Residue swaps in a designed minibinder against a bacterial cupin

The target is a cupin from Microbacteriaceae, and the binder is a minibinder of 75 residues.

Target sequence: MIDHADDFDILATGIPALVSLAPTREGRVSVGRVFDGDRLRVRTLNIPAGVTLAEHVSGVPVLIHVASGRVTMDIGGHAHELGQGALVRAAGDVVHEVHAIEDAQLVLTFHPEE

Starting binder sequence: GLDEEDREFLIIKLQDYLNIKDEDEAKELLKDFIEYFKTGDEELKEKLEKKFGSSKYFDLFFNLFKSNSSYFRKR

Both the structures and the effects on binding described here are computed, the latter judged from how a structure prediction model scored each interface, and none has been measured.

The first design carries K13F + Y57R. In the starting binder, K13 on helix 1 only grazes the target's L53 and H56, while Y57 on helix 4 rests against the target's V57. With both swaps in place, the binder plausibly binds the target better, and this design becomes the current lead. F13 now lies against V31, L45, L53 and H56 of the target, and R57 forms a salt bridge with D93. An aromatic ring probably suits this largely hydrophobic patch better than a lysine does, though the two swaps are not separated.

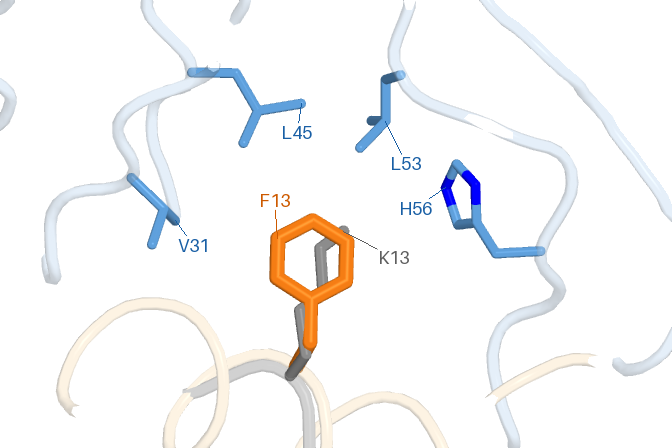
K13F beside the target's V31, L45, L53 and H56, with the old side chain in gray, the new one in orange and the target's residues in blue. Only one of the repeated predictions is pictured each time, with dashes for its possible hydrogen bonds; some don't hold up in repeat predictions, and the text doesn't count them.

The next design carries E8M + E23Y. In the current lead, E8 on helix 1 and E23 on helix 2 both form salt bridges with the target's R33. The pair is predicted to be unfavorable for binding, so the lead stands. M8 makes only slight contact with V31, and Y23 only slight contact with R33. Neither new side chain carries a negative charge to pair with the arginine, which probably explains the loss.

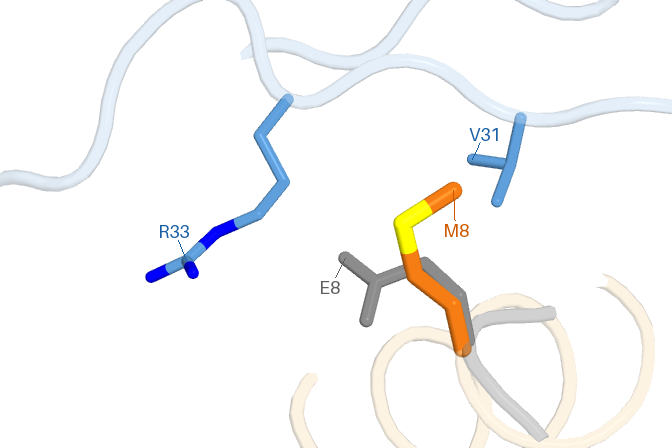
E8M beside the target's V31 and R33.

K21S + L64Q follows. K21, in the loop after helix 1, lies loosely near the target's D38 and E114, and L64 on helix 4 is buried against L53 and A54. Upon these swaps, the complex is expected to form less readily, and the lead is kept. S21 comes only loosely near R41. Q64 stays against A54 and hydrogen-bonds to its backbone, but it gives up L53. A polar side chain is probably a poorer partner for that leucine, although F13 also loses V31 and L45 here, and the share of each swap is unknown.

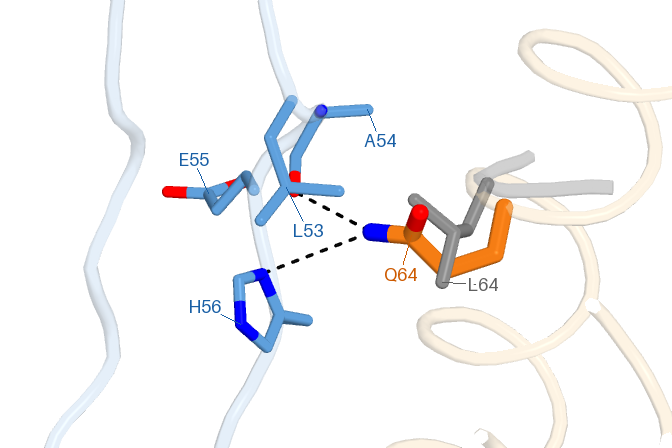
L64Q beside the target's L53, A54, E55 and H56.

A design with four swaps, E8Q + F9H + D16L + S70D, comes next. E8 pairs with the target's R33. F9 sits against V29, V31 and L53. D16 forms salt bridges with R41 and R43, lies against R43 and F110, and shares a backbone-to-backbone hydrogen bond with G59. S70 hydrogen-bonds to R28. The complex formed with this binder is likely far looser than with the current lead, which remains in place. The model no longer places the binder reliably, so new contacts cannot be read. Two of the swaps remove negative charges that faced arginines, a plausible part of the cause, but the four cannot be told apart.

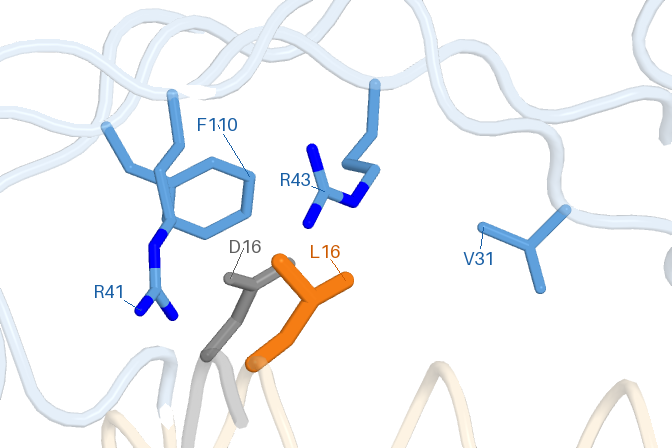
D16L beside the target's V31, R41, R43 and F110.

Y17S + K21R is tried next. Y17, near the end of helix 1, lies against the target's V57 and shares a backbone-to-backbone hydrogen bond with G59; K21 is still only loosely near D38 and E114. The pair is predicted to be neutral with respect to affinity for the target, and it is not carried forward. S17 keeps the backbone bond but loses V57, and R21 stays loosely near D38. The tyrosine ring thus appears dispensable, perhaps because the backbone bond does not depend on the side chain.

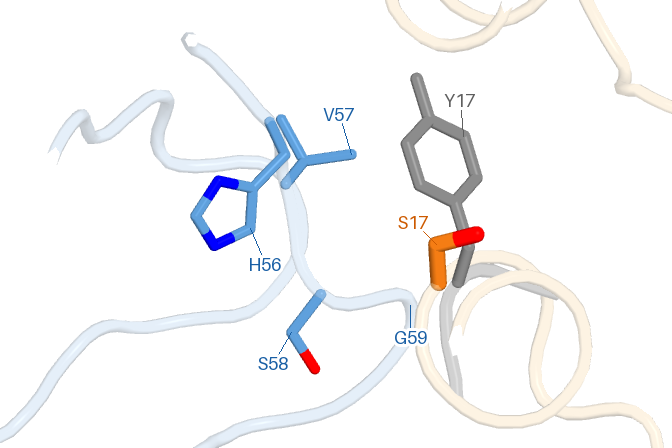
Y17S beside the target's H56, V57, S58 and G59.

The following design has F13A + N19Q. F13 covers the target's V31, L45, L53 and H56, while N19, in the loop after helix 1, hydrogen-bonds to R41 and rests on V60. With these swaps in place, the binder is predicted to bind the target worse, and the lead does not change. A13 makes no lasting contact, and Q19 trades the bond to R41 for contact with V60 and P112. Alanine is probably too small to fill the space the ring occupied, but the loss at position 19 may contribute.

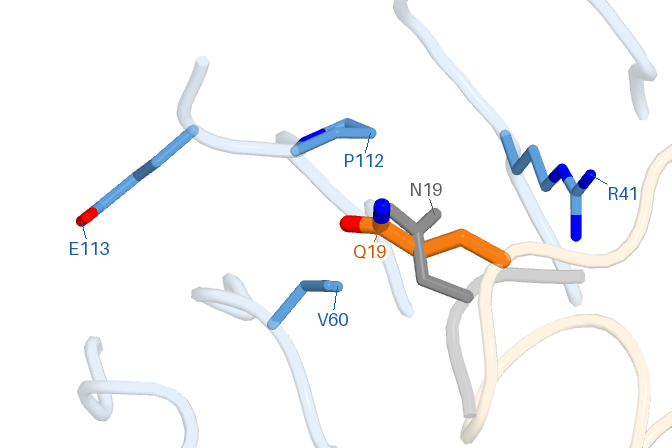
N19Q beside the target's R41, V60, P112 and E113.

E8W + D16E + Y17V + N19M alters four interface positions at once. The lead has E8 paired with the target's R33, D16 with R41 and R43, Y17 against V57, and N19 bonded to R41 and resting on V60. This combination is predicted to be unfavorable for binding and is dropped. W8 lies against R33 without a salt bridge. E16 keeps both of its salt bridges and its contact with F110, V17 keeps V57, and M19 touches G59 and V60 but loses its bond to R41. Lost polar and charged pairing at positions 8 and 19 is a likely factor, though no single swap can be blamed.

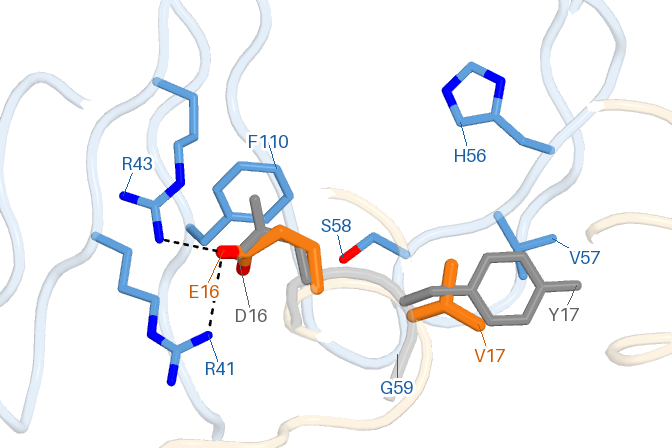
D16E and Y17V beside the target's R41, R43, H56, V57, S58, G59 and F110.

Y17S returns in the next design, now as Y17S + N68H. Y17 has the same contacts as before, with V57 and G59, and N68 on helix 4 hydrogen-bonds to the backbone of the target's V29. Upon these swaps, the complex is expected to form more readily, and the design becomes the current lead. S17 rests against S58 and keeps the backbone bond to G59. H68 lies against V29 and L53 and hydrogen-bonds to the backbone of A54. F13 keeps H56 but loses its three hydrophobic neighbors. Since Y17S made no difference alongside K21R, N68H may supply much of the gain, perhaps because histidine offers both a ring and polar atoms, but it is never tested alone.

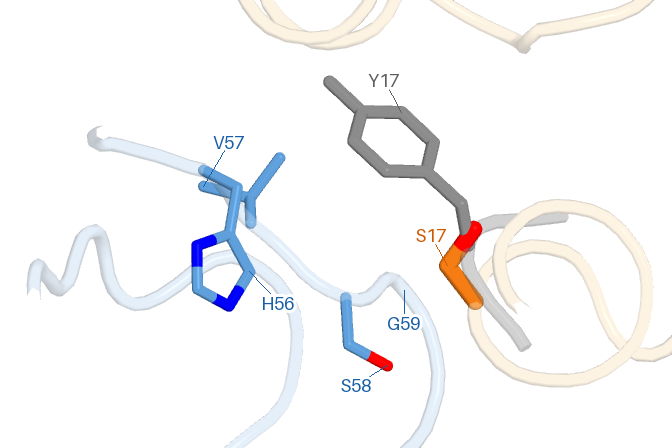
Y17S beside the target's H56, V57, S58 and G59.

D16E + L64S is then built on the new lead. D16 forms salt bridges with the target's R41 and R43 and lies against R43 and F110, and L64 rests against A54 and H56. The complex with this binder is likely far looser than with the current lead, which is retained. E16 still pairs with both arginines, while S64 hardly reaches A54 and E55. Serine is probably too small and polar to replace leucine here, and the longer acid at position 16 may also fit less well.

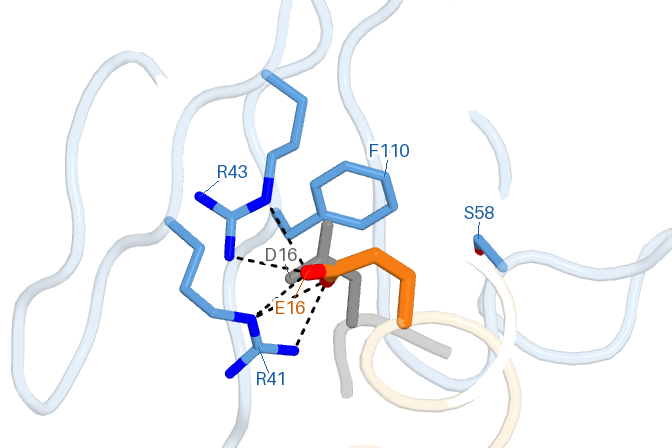
D16E beside the target's R41, R43, S58 and F110.

Four swaps mostly away from the target make up E46K + S67A + K74N + R75Q. E46, K74 and R75 have no lasting contact with it, and S67 on helix 4 only brushes A54. Together they are predicted to be neutral with respect to affinity for the target, and the lead is unchanged. The new residues have the same contacts, or lack of them, as the old. That probably accounts for the result, even though a few bonds elsewhere disappear.

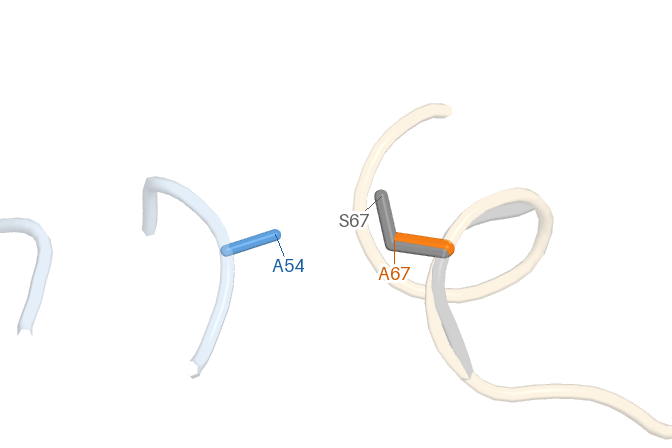
S67A beside the target's A54.

F13N + D16W changes two neighboring parts of helix 1. F13 lies against the target's H56, and D16 pairs with R41 and R43 while touching F110. With both swaps in place, the binder is predicted to bind the target much worse, and the lead holds. N13 barely meets H56. W16 touches many residues, among them R43, L45, H56, L108 and F110, yet it has no charge to pair with the arginines. Wide contact probably does not make up for that loss.

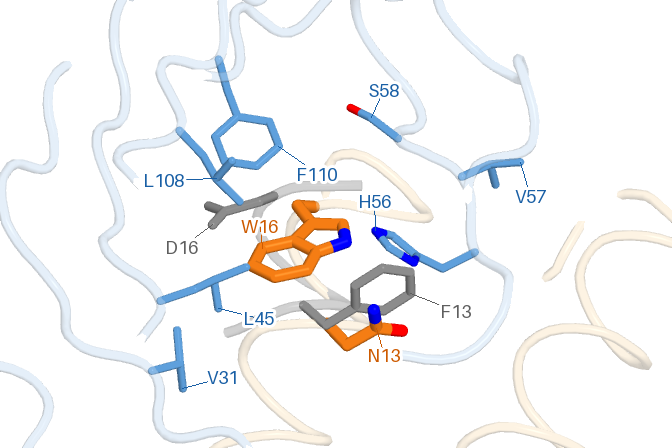
D16W and F13N beside the target's V31, L45, H56, V57, S58, L108 and F110.

The next design is D16Q + K56R + L64N + S67M. D16 holds R41 and R43, K56 on helix 4 hydrogen-bonds to the backbone of the target's D93, L64 rests on A54 and H56, and S67 grazes A54. The set is predicted to be strongly unfavorable for binding, and the lead is kept. Q16 retains a hydrogen bond to R41 and contact with F110, R56 comes only near V95, N64 touches A54 and bonds to the backbone of E55, and M67 now rests on A54. Replacing the charged D16 with a neutral residue probably costs the most obvious attraction, but four swaps are mixed here.

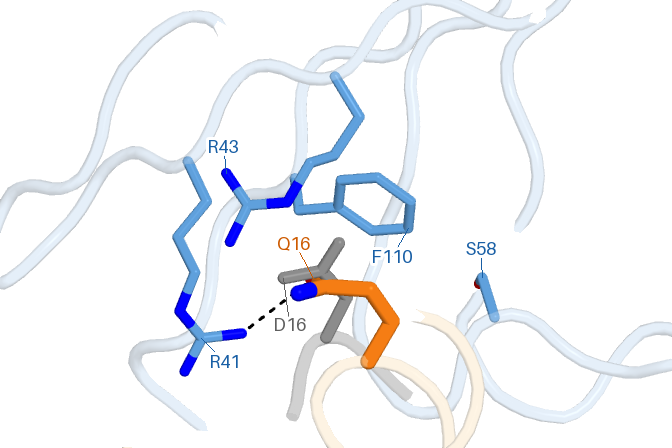
D16Q beside the target's R41, R43, S58 and F110.

E8Q + F9I + R57N + L64R comes next. E8 pairs with the target's R33, F9 sits against V29, V31 and L53, R57 touches V57 and pairs with D93, and L64 rests on A54 and H56. Upon these swaps, the complex is expected to form far less readily, and the design is set aside. Q8 has no lasting contact, I9 reaches only S30 and V31, N57 just grazes V57, and R64 keeps H56 alone. Two salt bridges vanish, which likely matters, but the separate effects are unknown.

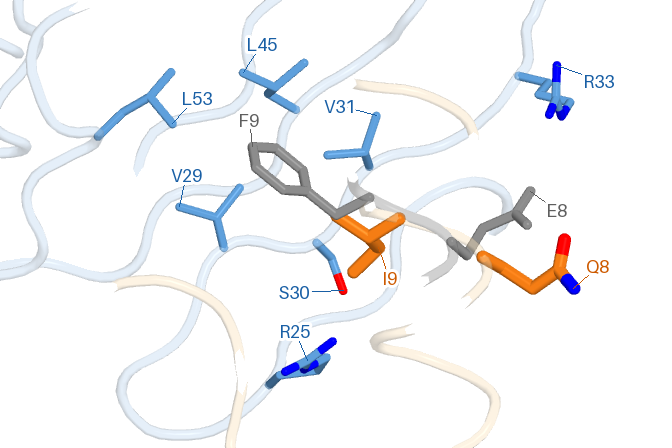
F9I and E8Q beside the target's R25, V29, S30, V31, R33, L45 and L53.

D6T + F9Y + F13M + L60A again touches both helices. D6 forms salt bridges with the target's R25 and R28, F9 lies against V29, V31 and L53, F13 against H56, and L60 on helix 4 against E55, H56 and V57. The resulting complex is likely far looser than with the current lead, which stays. T6 hydrogen-bonds to the same two arginines, Y9 loses L53, M13 keeps H56, and A60 is left with slight contacts. Loss of charge at 6 and of bulk at 60 are both plausible causes.

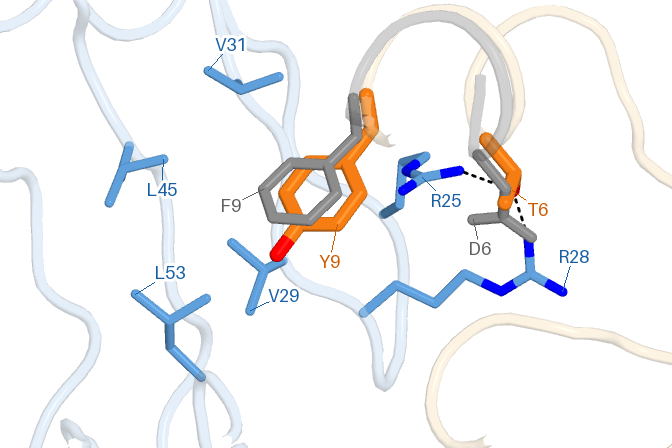
F9Y and D6T beside the target's R25, R28, V29, V31, L45 and L53.

E23Q + N63D is a smaller change. E23 forms a salt bridge with the target's R33, and N63 on helix 4 only skims A54 and E55. The pair is predicted to reduce affinity for the target, and the lead is not replaced. Q23 is close in size to glutamate but makes only slight contact with R33, and D63 makes none that lasts. This points to the charge at position 23 as the likelier loss.

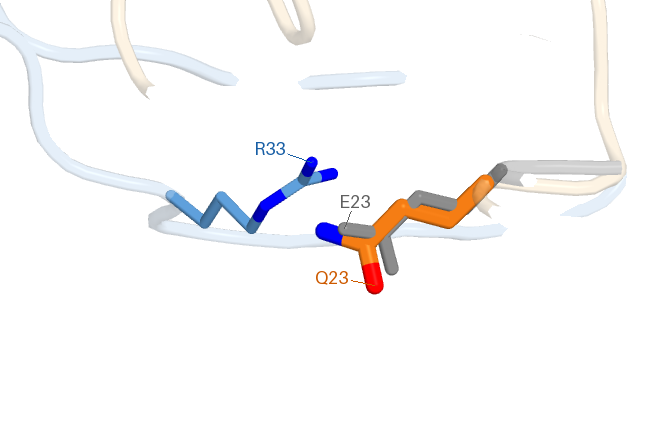
E23Q beside the target's R33.

I12W + K21E follows. I12 on helix 1 nestles against the target's V31, R33 and R43, and K21 is loosely near D38 and R41. With these swaps in place, the binder is predicted to bind the target much worse, and the lead remains. W12 keeps only V31, and E21 sits near D38, another negative charge. Repulsion there is a likely cost, and the bulkier tryptophan may fit poorly, as E8 also loses R33.

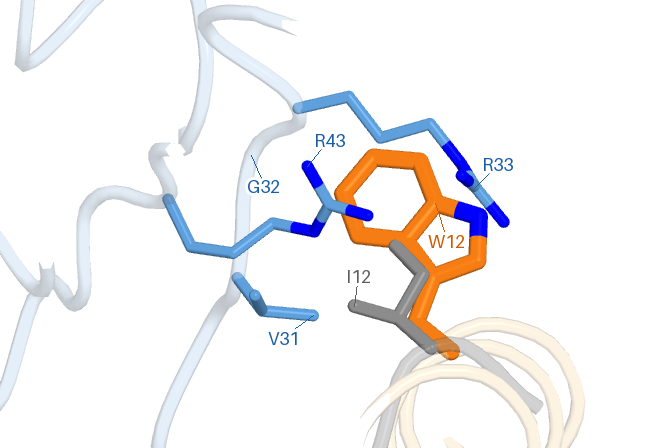
I12W beside the target's V31, G32, R33 and R43.

Next is D3T + E23D + K56S + R75E. D3, in the loop before helix 1, pairs with the target's R28, E23 pairs with R33, K56 bonds to the backbone of D93, and R75 touches nothing. The combination is predicted to be strongly unfavorable for binding and is not carried forward. T3 only skims R25, S56 and E75 have no lasting contact, and D23 is left with slight contact to R33. Aspartate keeps the charge but is shorter, so reach may matter at position 23 as well.

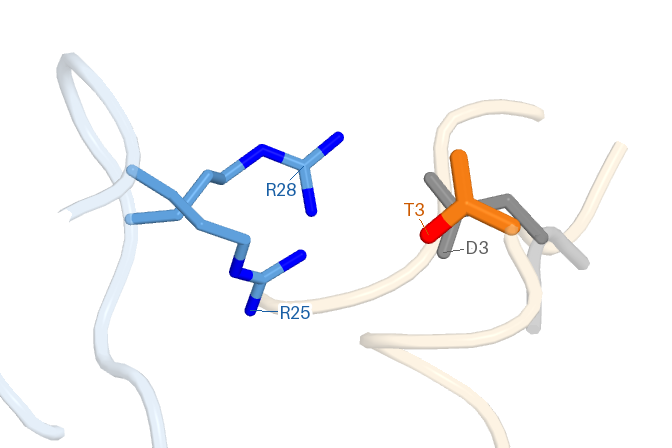
D3T beside the target's R25 and R28.

K31D + F37L + L60I + L64F is built on the same lead. K31 and F37 on helix 2 have no lasting contact with the target, L60 lies against E55, H56 and V57, and L64 against A54 and H56. Upon these swaps, the complex is expected to form more readily, and this design becomes the current lead. D31 and L37 remain clear of the target, and I60 makes only light contact with E55, H56 and V95. F64 covers L53 as well as A54 and H56, so its larger aromatic surface is a reasonable candidate for the gain, though not an isolated one.

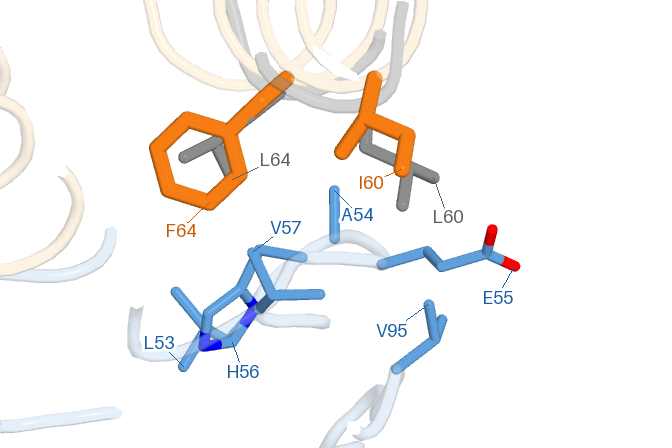
L64F and L60I beside the target's L53, A54, E55, H56, V57 and V95.

This last design is the best overall, predicted to bind far better than the starting binder, with a confidently modelled interface. It combines K13F, Y17S, K31D, F37L, Y57R, L60I, L64F and N68H.

Final binder sequence: GLDEEDREFLIIFLQDSLNIKDEDEAKELLDDFIEYLKTGDEELKEKLEKKFGSSKRFDIFFNFFKSHSSYFRKR

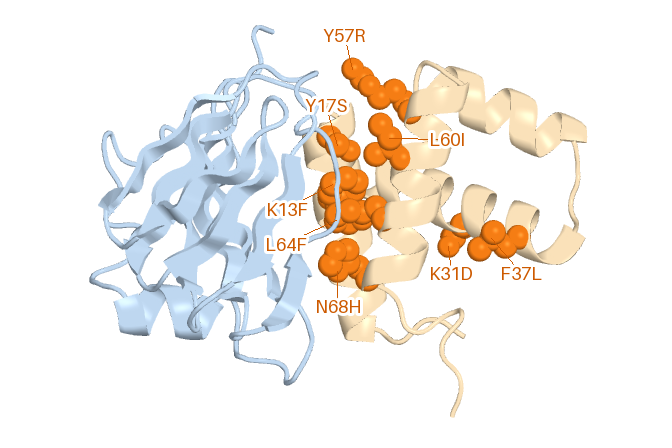
The whole final complex, with the target in pale blue, the binder in pale orange and the side chains that differ from the start as orange spheres.

Taken together, the predictions favor a binder that meets this target's arginines with acids. D3 and D6 face R25 and R28, E8 and E23 face R33, and D16 faces R41 and R43. Every design that alters one of these positions is predicted to be worse, including those that keep the charge with D16E or E23D, so length may count as well as charge. All of these swaps came with others, however, and E23Q, whose companion hardly touched the target, is the clearest single case.

Between the charges, the predictions favor hydrophobic side chains: F9 and I12 around V31, an aromatic at 13, and a large one at 64 over L53, A54 and H56. Small or polar replacements at 13 and 64 appear only in losing designs, as does F13M. H68 adds contact with L53 and a bond to the backbone of A54, and N19 is best left to hold R41. Position 17 tolerates serine, and R57 appears in every lead after the start, though its salt bridge with D93 is absent from the final model. What the predictions advise against is neutralizing the acids, shrinking the hydrophobic residues, or placing a negative charge near D38.